# A minibinder against a cytochrome P460 domain, side chain by side chain

The surface this binder covers is a patchwork of helix, loop and strand, where a stretch of small, mostly nonpolar side chains is accompanied by arginines, lysines and acidic residues. It belongs to a cytochrome P460 domain-containing protein from Nitrospirota.

The target sequence: MESGAGSSSLAKASTATPKDGQLALPTGYQNWPTFLSGVQRPDAKQVRELFINAIGAKTNVGQPFPNGTVMVMELYKAKMAGETPEAGADGQLIKGDLAKVFVMGKGEGWGQEVPDNLKNGQWVFAAYGPDGKALAEDFTKCRACHAPLAQKDFVHRYDEYFEKRMAR

The starting 70-residue minibinder: MTEPERKRAYRELDEIRQGFFDFMGQLEEAIDESGALGEKEKAEAKEVLRIIMVAMTDIFTALQKFIQSQ

Folding the sequences together gives this model.
């Protein structure tokens, strides 16, 4: 009999990685560092608020975000005056109701079970309604739009973030 | 191409790309809300959009690399 009476089988670390739609909506993300605030999308009649966790916020300009980075994007409908967006005193769109919350997160080995031209490095995505319930989304659109940004770690507005962070 | 021109071209391409995918999302929504299409027809229409979006990713990647090389 081998030495080691009472041996237990140590569970292997899970090899399961989250797929698109499987990232949690982080609690308290509104208290995270700001990625960008008040992002104007007049073509979509939206205002967006973007947050990044502490891990990602320590990234040096020019480097990819490290594993463990999570970003949250809130999509607000623009406030409307009839069929035209209401403009604030500065001419910008005004946040109306929250429509969706997108989450993207990066981890080791994540995001590899998709076609090669839809791989966004190791990022995966999730979407939530304003009530915090997960949405059944086809993340092809998210991945297709982000995929050309390999040189910016697949992150929209990468340069704008670092420029504004430096000016803060 | 000068560096300010390249930066401007990047910004313009980025706006076009984002606008294209926003428009694709609007089309998906219109398909889902159609009273004229059955569920099989909606699925087929959305599959066409998916094929288009995947192909356009390669096109936008090529355009971005072209600007980068200038």
């Amino acid at each position: 009999m081998e030495s080691g009476a009472g041996s237990s089988s140590l569970a292997k670390a899970s090899t399961a990685t989250p797929k698109d739609g499987q990232l949690a909506l982080p609690t308290g993300y509104q208290n995270w560092p700001t990625f960008l605030s008040g992002v104007q999308r007049p073509d979509a009649k939206q205002v967006r608020e973007l947050f990044i966790n502490a891990i990602g916020a320590k990234t040096n300009v020019g480097q990819p975000f490290p594993n463990g980075t999570v970003m949250v994007m809130e999509l607000y409908k623009a406030k409307m005056a009839g069929e035209t967006p209401e403009a604030g005193a500065d001419g910008q769109l005004i946040k109306g109701d929250l429509a969706k919350v997108f989450v993207m997160g990066k981890g080791e080995g994540w995001g590899q079970e998709v076609p090669d031209n839809l791989k966004n490095g190791q990022w995966v995505f999730a979407a939530y309604g304003p009530d915090g319930k997960a949405l059944a989304e086809d993340f092809t659109k998210c991945r297709a739009c982000h995929a050309p940004l390999a040189q910016k770690d697949f992150v929209h507005r990468y340069d704008e973030y670092f420029e504004k962070r430096m000016a803060r | 191409m000068t560096e300010p021109e390249r930066k401007r071209a990047y910004r313009e391409l980025d706006e076009i790309r984002q606008g294209f995918f926003d428009f694709m999302g609007q089309l998906e929504e219109a398909i889902d809300e159609s009273g004229a299409l059955g569920e099989k027809e909606k699925a087929e229409a959305k599959e066409v959009l998916r094929i288009i979006m995947v192909a356009m990713t390669d096109i936008f990647t090529a355009l971005q690399k072209f600007i980068q090389s200038q």

Two binder helices meet the target's Ala144, Cys145 and Pro148. Helix 1 also reaches the target's Arg41, Arg48 and His156, while helix 2 reaches its Asn117 and Gln151.

Every structure and every effect on binding described here is computed, not measured. Each step makes one swap in the parent sequence, meaning the best design so far, and only a swap that ranks higher is carried forward.

## Helix 1 and the charged patch

The first step puts glutamine in place of Gly19, and the ranking holds level. Glycine only grazes the target's Arg41 and Asp43. Glutamine rests against Asp43, but the binder's Gln18 stops packing against Arg41, so gain and loss may cancel.

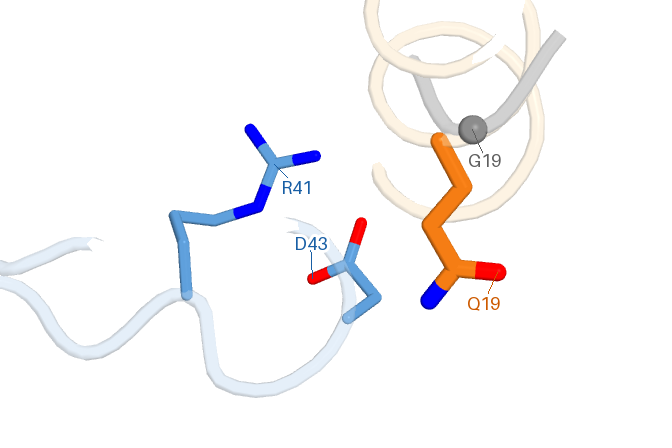
Glutamine (orange) in place of Gly19 (gray), with the target's Arg41 and Asp43 (blue). In every panel, a dashed line is a polar contact in that particular model; some don't hold up in repeat predictions, and the text doesn't count them.

Arginine in place of Asp22 is predicted to impair binding. The aspartate forms salt bridges with the target's Arg41 and Arg48, although it lies near the like-charged Asp43. Arginine pairs with Asp43 instead, but brings a positive charge close to Arg41, a plausible source of the penalty.

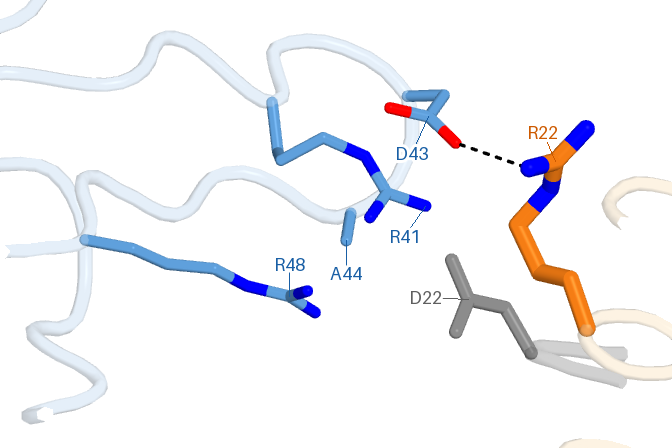
Arginine in place of Asp22, with the target's Arg41, Asp43, Ala44 and Arg48.

## Around the target's Ala144 and Pro148

With serine in place of Thr57, on helix 2, the modelled interface improves greatly, and this becomes the parent sequence. Both residues sit against the target's Ala144 and hydrogen-bond to its backbone. Elsewhere, the binder's Gln18 and Phe21 lose their packing against the target's His156 and Lys141, respectively. These contacts do not explain the gain, though shedding a methyl group may ease a tight fit.

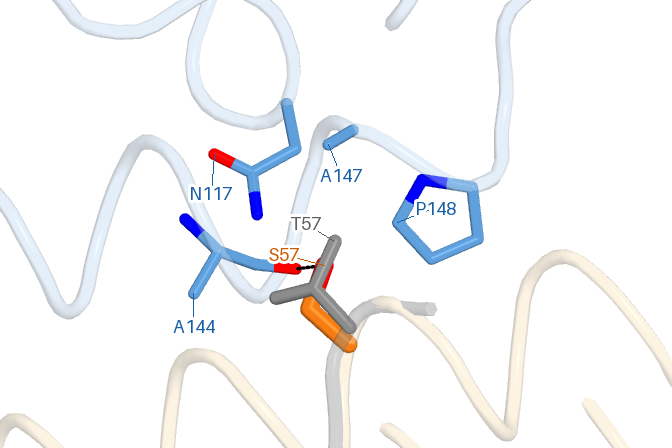
Serine in place of Thr57, with the target's Asn117, Ala144, Ala147 and Pro148.

A turn further along, tyrosine in place of Phe60 ranks about the same. Either ring lies against the target's Pro148, and the added hydroxyl appears to contribute little.

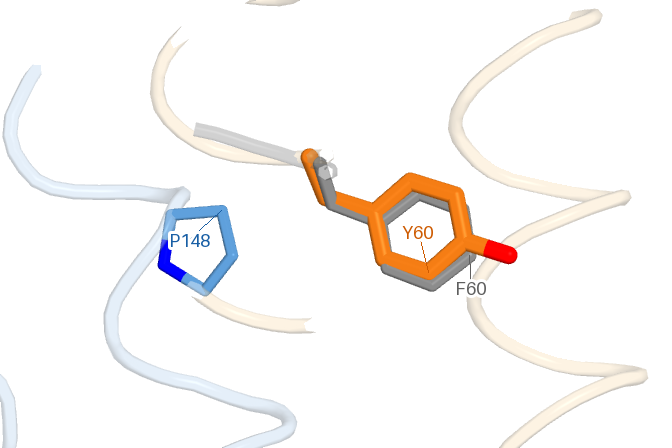
Tyrosine in place of Phe60, beside the target's Pro148.

Isoleucine in place of Phe21, on helix 1, makes the design far less likely to bind, by the model. Phenylalanine covers the target's Ala144 and Cys145, whereas the isoleucine variant cannot be placed reliably on the target. A shorter, branched side chain probably cannot fill the ring's space.

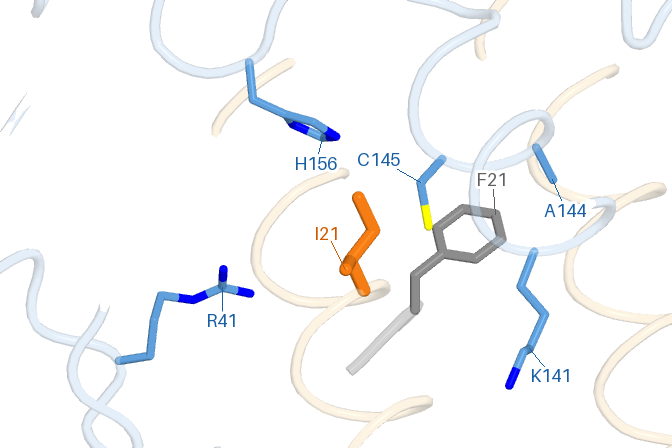
Isoleucine in place of Phe21, with target residues including Lys141, Ala144 and Cys145.

Leucine in place of Asp14, on the same helix, ranks far lower. The aspartate only brushes the target's Leu149, yet with leucine the model finds no dependable arrangement of the complex. So faint a contact does not account for so large a drop.

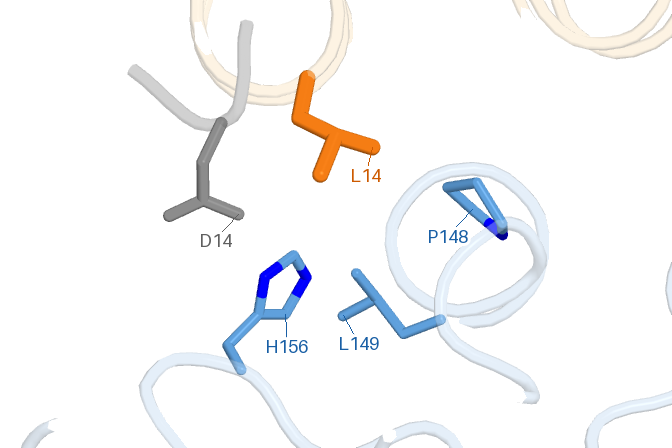
Leucine in place of Asp14, with the target's Pro148, Leu149 and His156.

## Helix 1 beside the target's Lys141

With glutamate in place of Met24, the modelled interface deteriorates. Methionine lightly touches the target's Lys141, and glutamate makes no lasting contact with the target despite its complementary charge. The cost may lie in losing a nonpolar side chain, but the contacts leave this open.

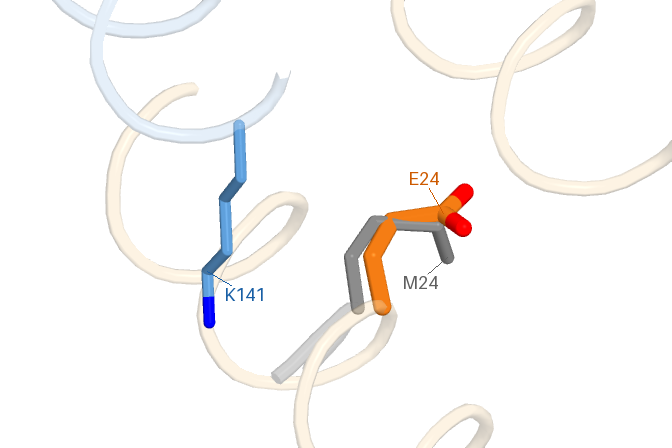
Glutamate in place of Met24, near the target's Lys141.

Aspartate in place of Glu28 leaves predicted binding essentially unchanged. Glutamate only just reaches the target's Lys141 in this parent sequence, so the shorter acid, which holds no steady contact, seems to give up little.

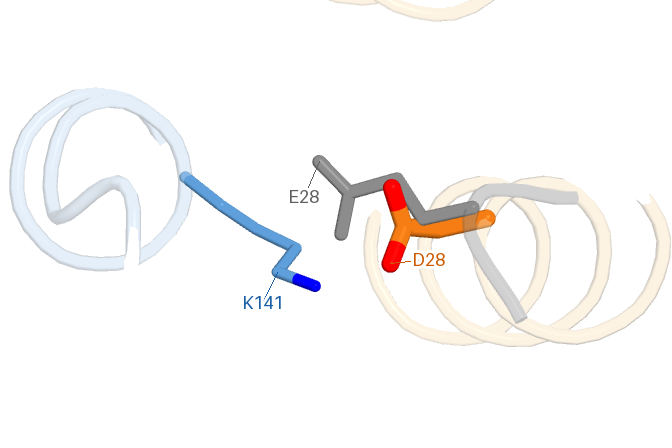
Aspartate in place of Glu28, near the target's Lys141.

## Across both helices

Valine in place of Phe60, on helix 2, is predicted to impair binding severely. The ring that lay against the target's Pro148 is gone, and the binder's position becomes uncertain. Aromatic faces pack well against proline, which would explain why tyrosine serves here and the much smaller valine does not.

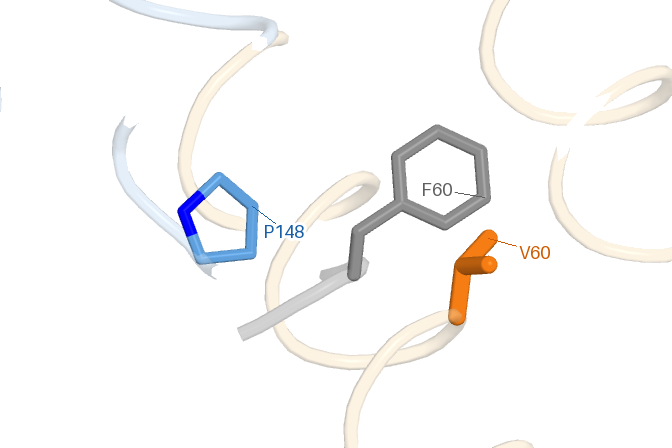
Valine in place of Phe60, beside the target's Pro148.

Leucine in place of Ile16, on helix 1, makes no real difference to the ranking. Neither residue engages the target consistently, and the swap preserves size and nonpolar character.

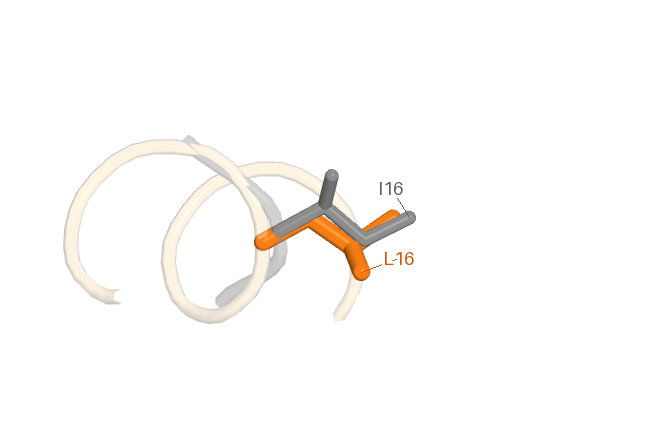
Leucine in place of Ile16, with no target residue close enough to be drawn.

Serine in place of Asp22 ranks level with the parent sequence. Aspartate's salt bridges to the target's Arg41 and Arg48 and its packing against Ala44 give way to glancing contacts with Arg41, Asp43 and Ala44. The bridges thus look dispensable, suggesting that arginine fared badly here through its own charge or bulk.

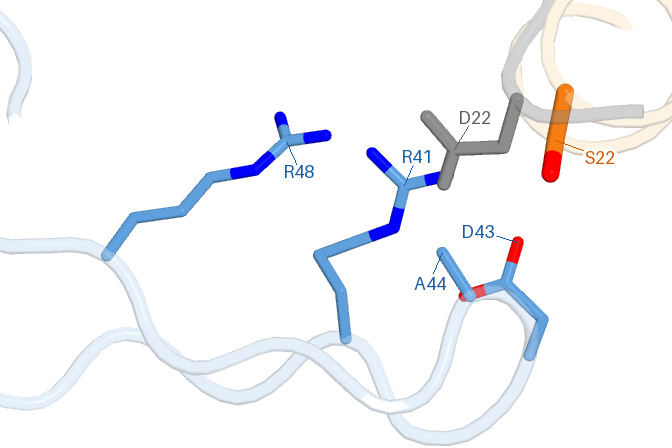
Serine in place of Asp22, with the target's Arg41, Asp43, Ala44 and Arg48.

## From the target's Cys145 to Arg157

Methionine in place of Gln64, on helix 2, is predicted to improve binding and joins Ser57 in the parent sequence. Glutamine skims the target's Pro148 and Leu149, while methionine packs against both. The binder's Asp58 also gains packing against the target's Asn117. A flexible, nonpolar side chain seems a better match for this hydrophobic piece of loop than an amide.

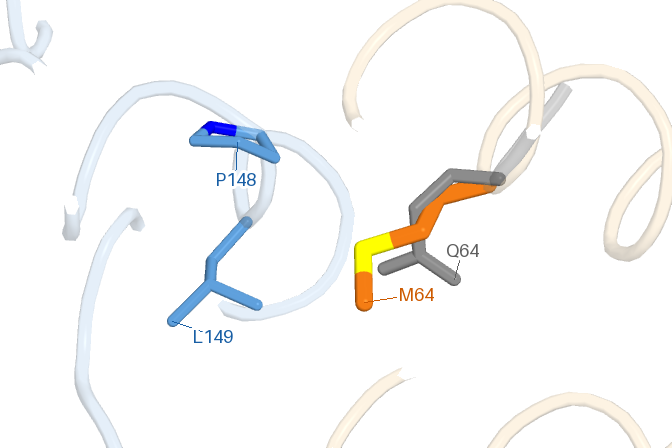
Methionine in place of Gln64, with the target's Pro148 and Leu149.

Leucine in place of Phe21 ranks lower. It keeps the contact with the target's Cys145 but loses Ala144. Next door, the binder's Asp22 parts from the target's Ala44 and Arg48 and meets the like-charged Asp43. Leucine does less harm than isoleucine, but apparently neither replaces a broad ring.

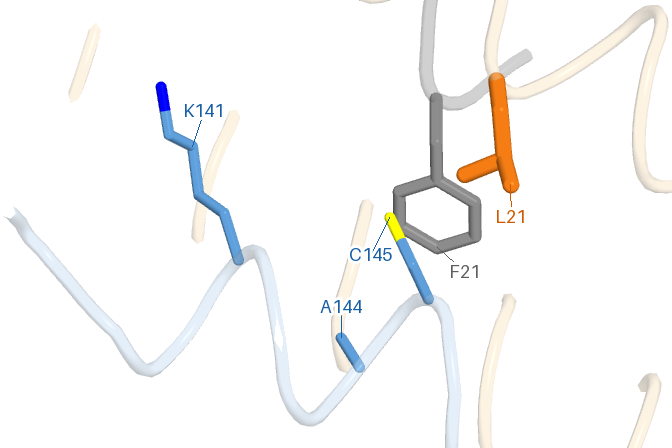
Leucine in place of Phe21, with the target's Lys141, Ala144 and Cys145.

With isoleucine in place of Arg17, on helix 1, the design is more likely to bind, by the model, and the swap is kept. Arginine hydrogen-bonds to the target's His156 and Cys145 backbone and lies along Pro148 and Leu149. Isoleucine gives up those bonds and nestles against Cys145, Pro148 and His156.

The neighbours adjust too. The target's Leu149 now meets the binder's Tyr10 and Asp14 and no longer its Met64, and Asp14 gains a hydrogen bond to the target's His156. A compact nonpolar residue may let this part of the helix settle more snugly.

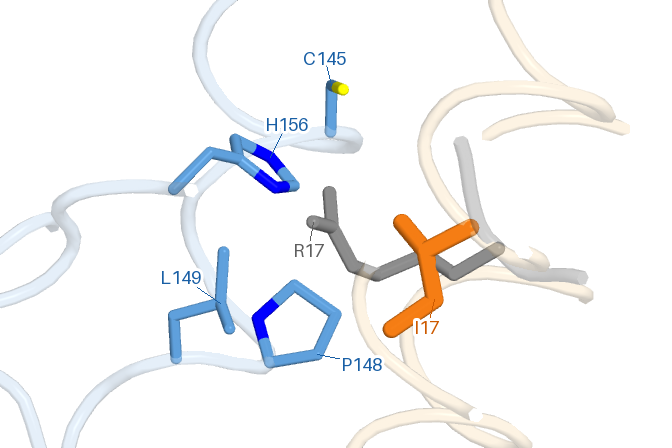
Isoleucine in place of Arg17, with the target's Cys145, Pro148, Leu149 and His156.

Asparagine in place of Gln68, near the end of helix 2, leaves the ranking about where it was. Both amides rest against the target's Gln151, so the extra length appears unnecessary.

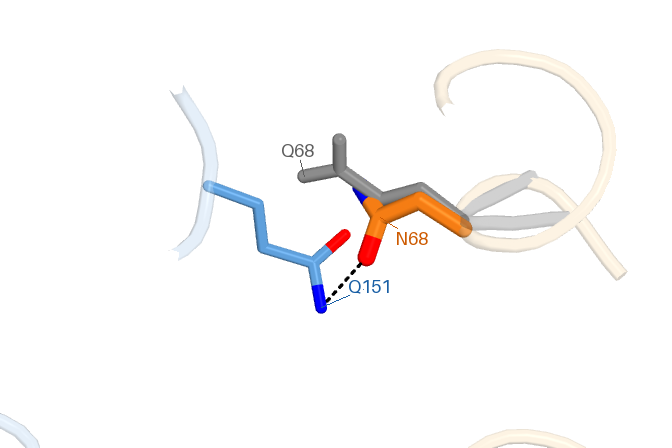
Asparagine in place of Gln68, beside the target's Gln151.

Serine in place of Gln18, on helix 1, has little effect on predicted binding. Glutamine packs against the target's His156 and hydrogen-bonds to Arg157. Serine hydrogen-bonds to His156 instead, which looks like an even trade.

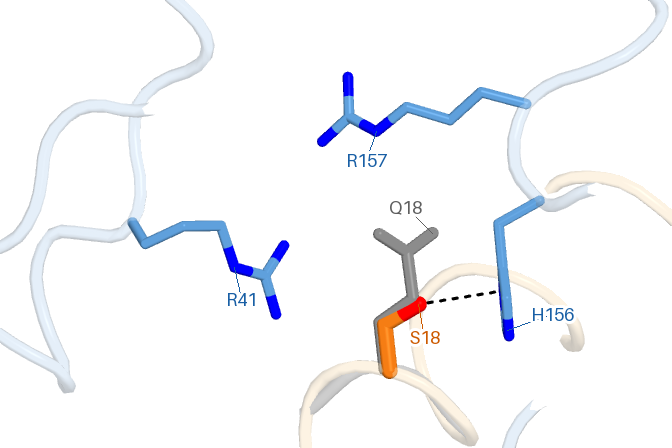
Serine in place of Gln18, with the target's Arg41, His156 and Arg157.

## Facing the target's Ala144 and Asp43

Tryptophan in place of Phe21 ranks alongside the parent sequence. It covers the target's Ala144 and Cys145 as phenylalanine does and adds a hydrogen bond to the backbone of Lys141. Perhaps offsetting this, the binder's Ile17 and Asp58 lose packing against the target's Cys145 and Asn117, respectively. The pattern at this position points to a preference for aromatic rings.

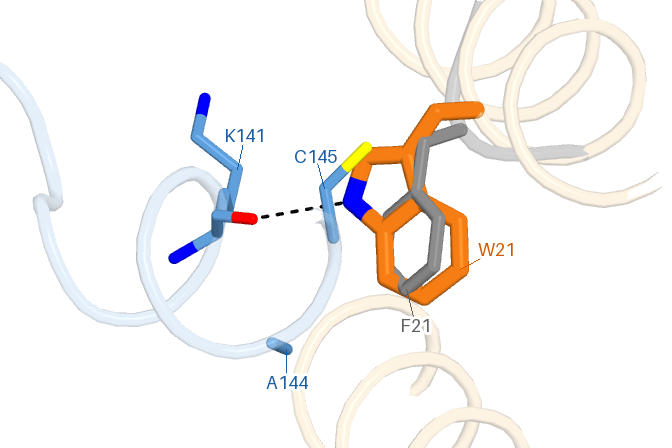
Tryptophan in place of Phe21, with the target's Lys141, Ala144 and Cys145.

With tyrosine in place of Ser57, the modelled interface deteriorates sharply. Tyrosine hydrogen-bonds to the side chain and backbone of the target's Asn117 and presses against Asn117, Leu118, Ala144 and Ala147, while the binder's Met64 regains the target's Leu149.

However, serine's bond to the Ala144 backbone disappears. The binder's Gln18 and Asp58 also lose their hydrogen bonds to the target's Arg157 and Asn117, and the binder's Arg50 leaves the target's Thr140. The bulky ring probably makes room for itself by shifting the binder.

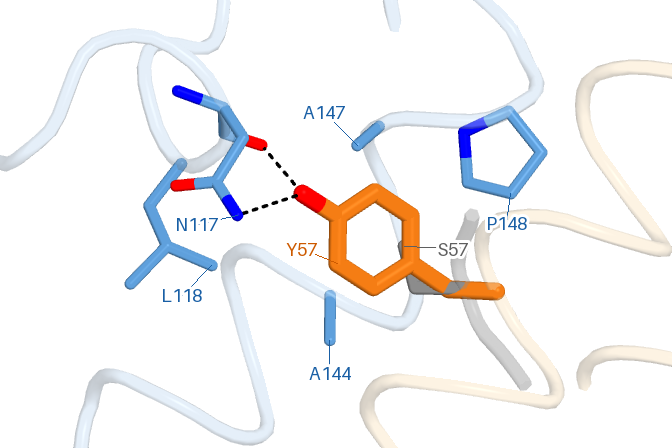
Tyrosine in place of Ser57, with target residues including Asn117, Leu118, Ala144 and Ala147.

Asparagine in place of Gln26, on helix 1, is predicted to be roughly neutral. Either amide hydrogen-bonds to the backbone of the target's Asp43, so the shorter one seems sufficient.

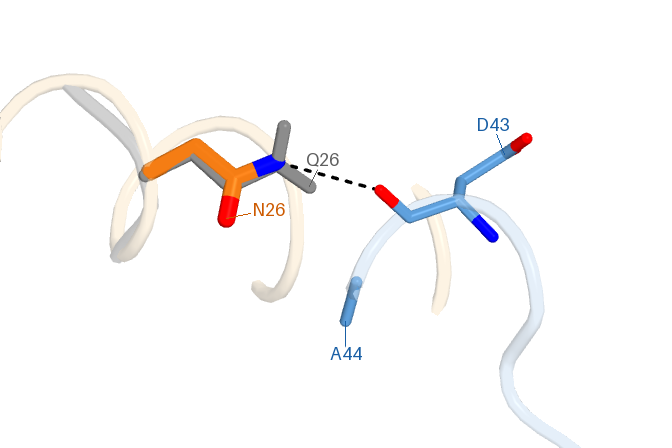
Asparagine in place of Gln26, with the target's Asp43 and Ala44.

## The interface as a whole

The best design carries isoleucine in place of Arg17, serine in place of Thr57 and methionine in place of Gln64. It ranks far higher than the start, and its interface is predicted with confidence.

Its sequence: MTEPERKRAYRELDEIIQGFFDFMGQLEEAIDESGALGEKEKAEAKEVLRIIMVAMSDIFTALMKFIQSQ

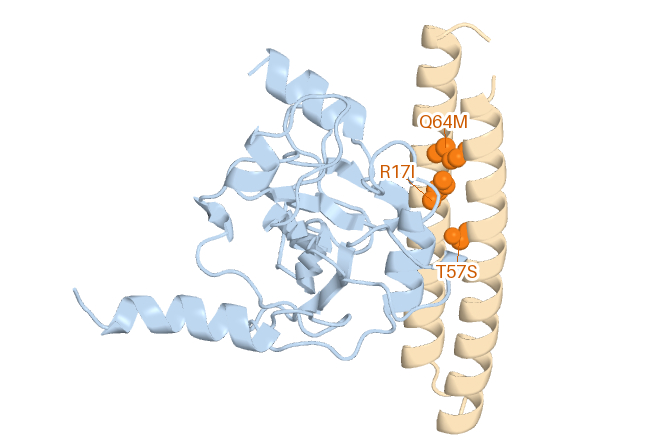
The final complex, with the target in pale blue, the binder in pale orange and the side chains that differ from the start as orange spheres.

The predictions favor a binder that covers the target's Ala144, Cys145 and Pro148 with well-fitted, mostly nonpolar side chains. That means aromatic rings at binder positions 21 and 60, a compact hydrophobe such as isoleucine at 17, and methionine at 64. Position 57 does best with a small serine that hydrogen-bonds to the target's backbone. Binder positions 18, 26, 28 and 68 are more forgiving and accept shorter polar residues, and position 22 takes serine as readily as aspartate.

They disfavor aliphatic replacements for either ring, a bulky residue at 57, arginine at 22, glutamate at 24 and leucine at 14. On this surface, modelled binding seems to depend more on a side chain fitting its space than on how much of the target it touches.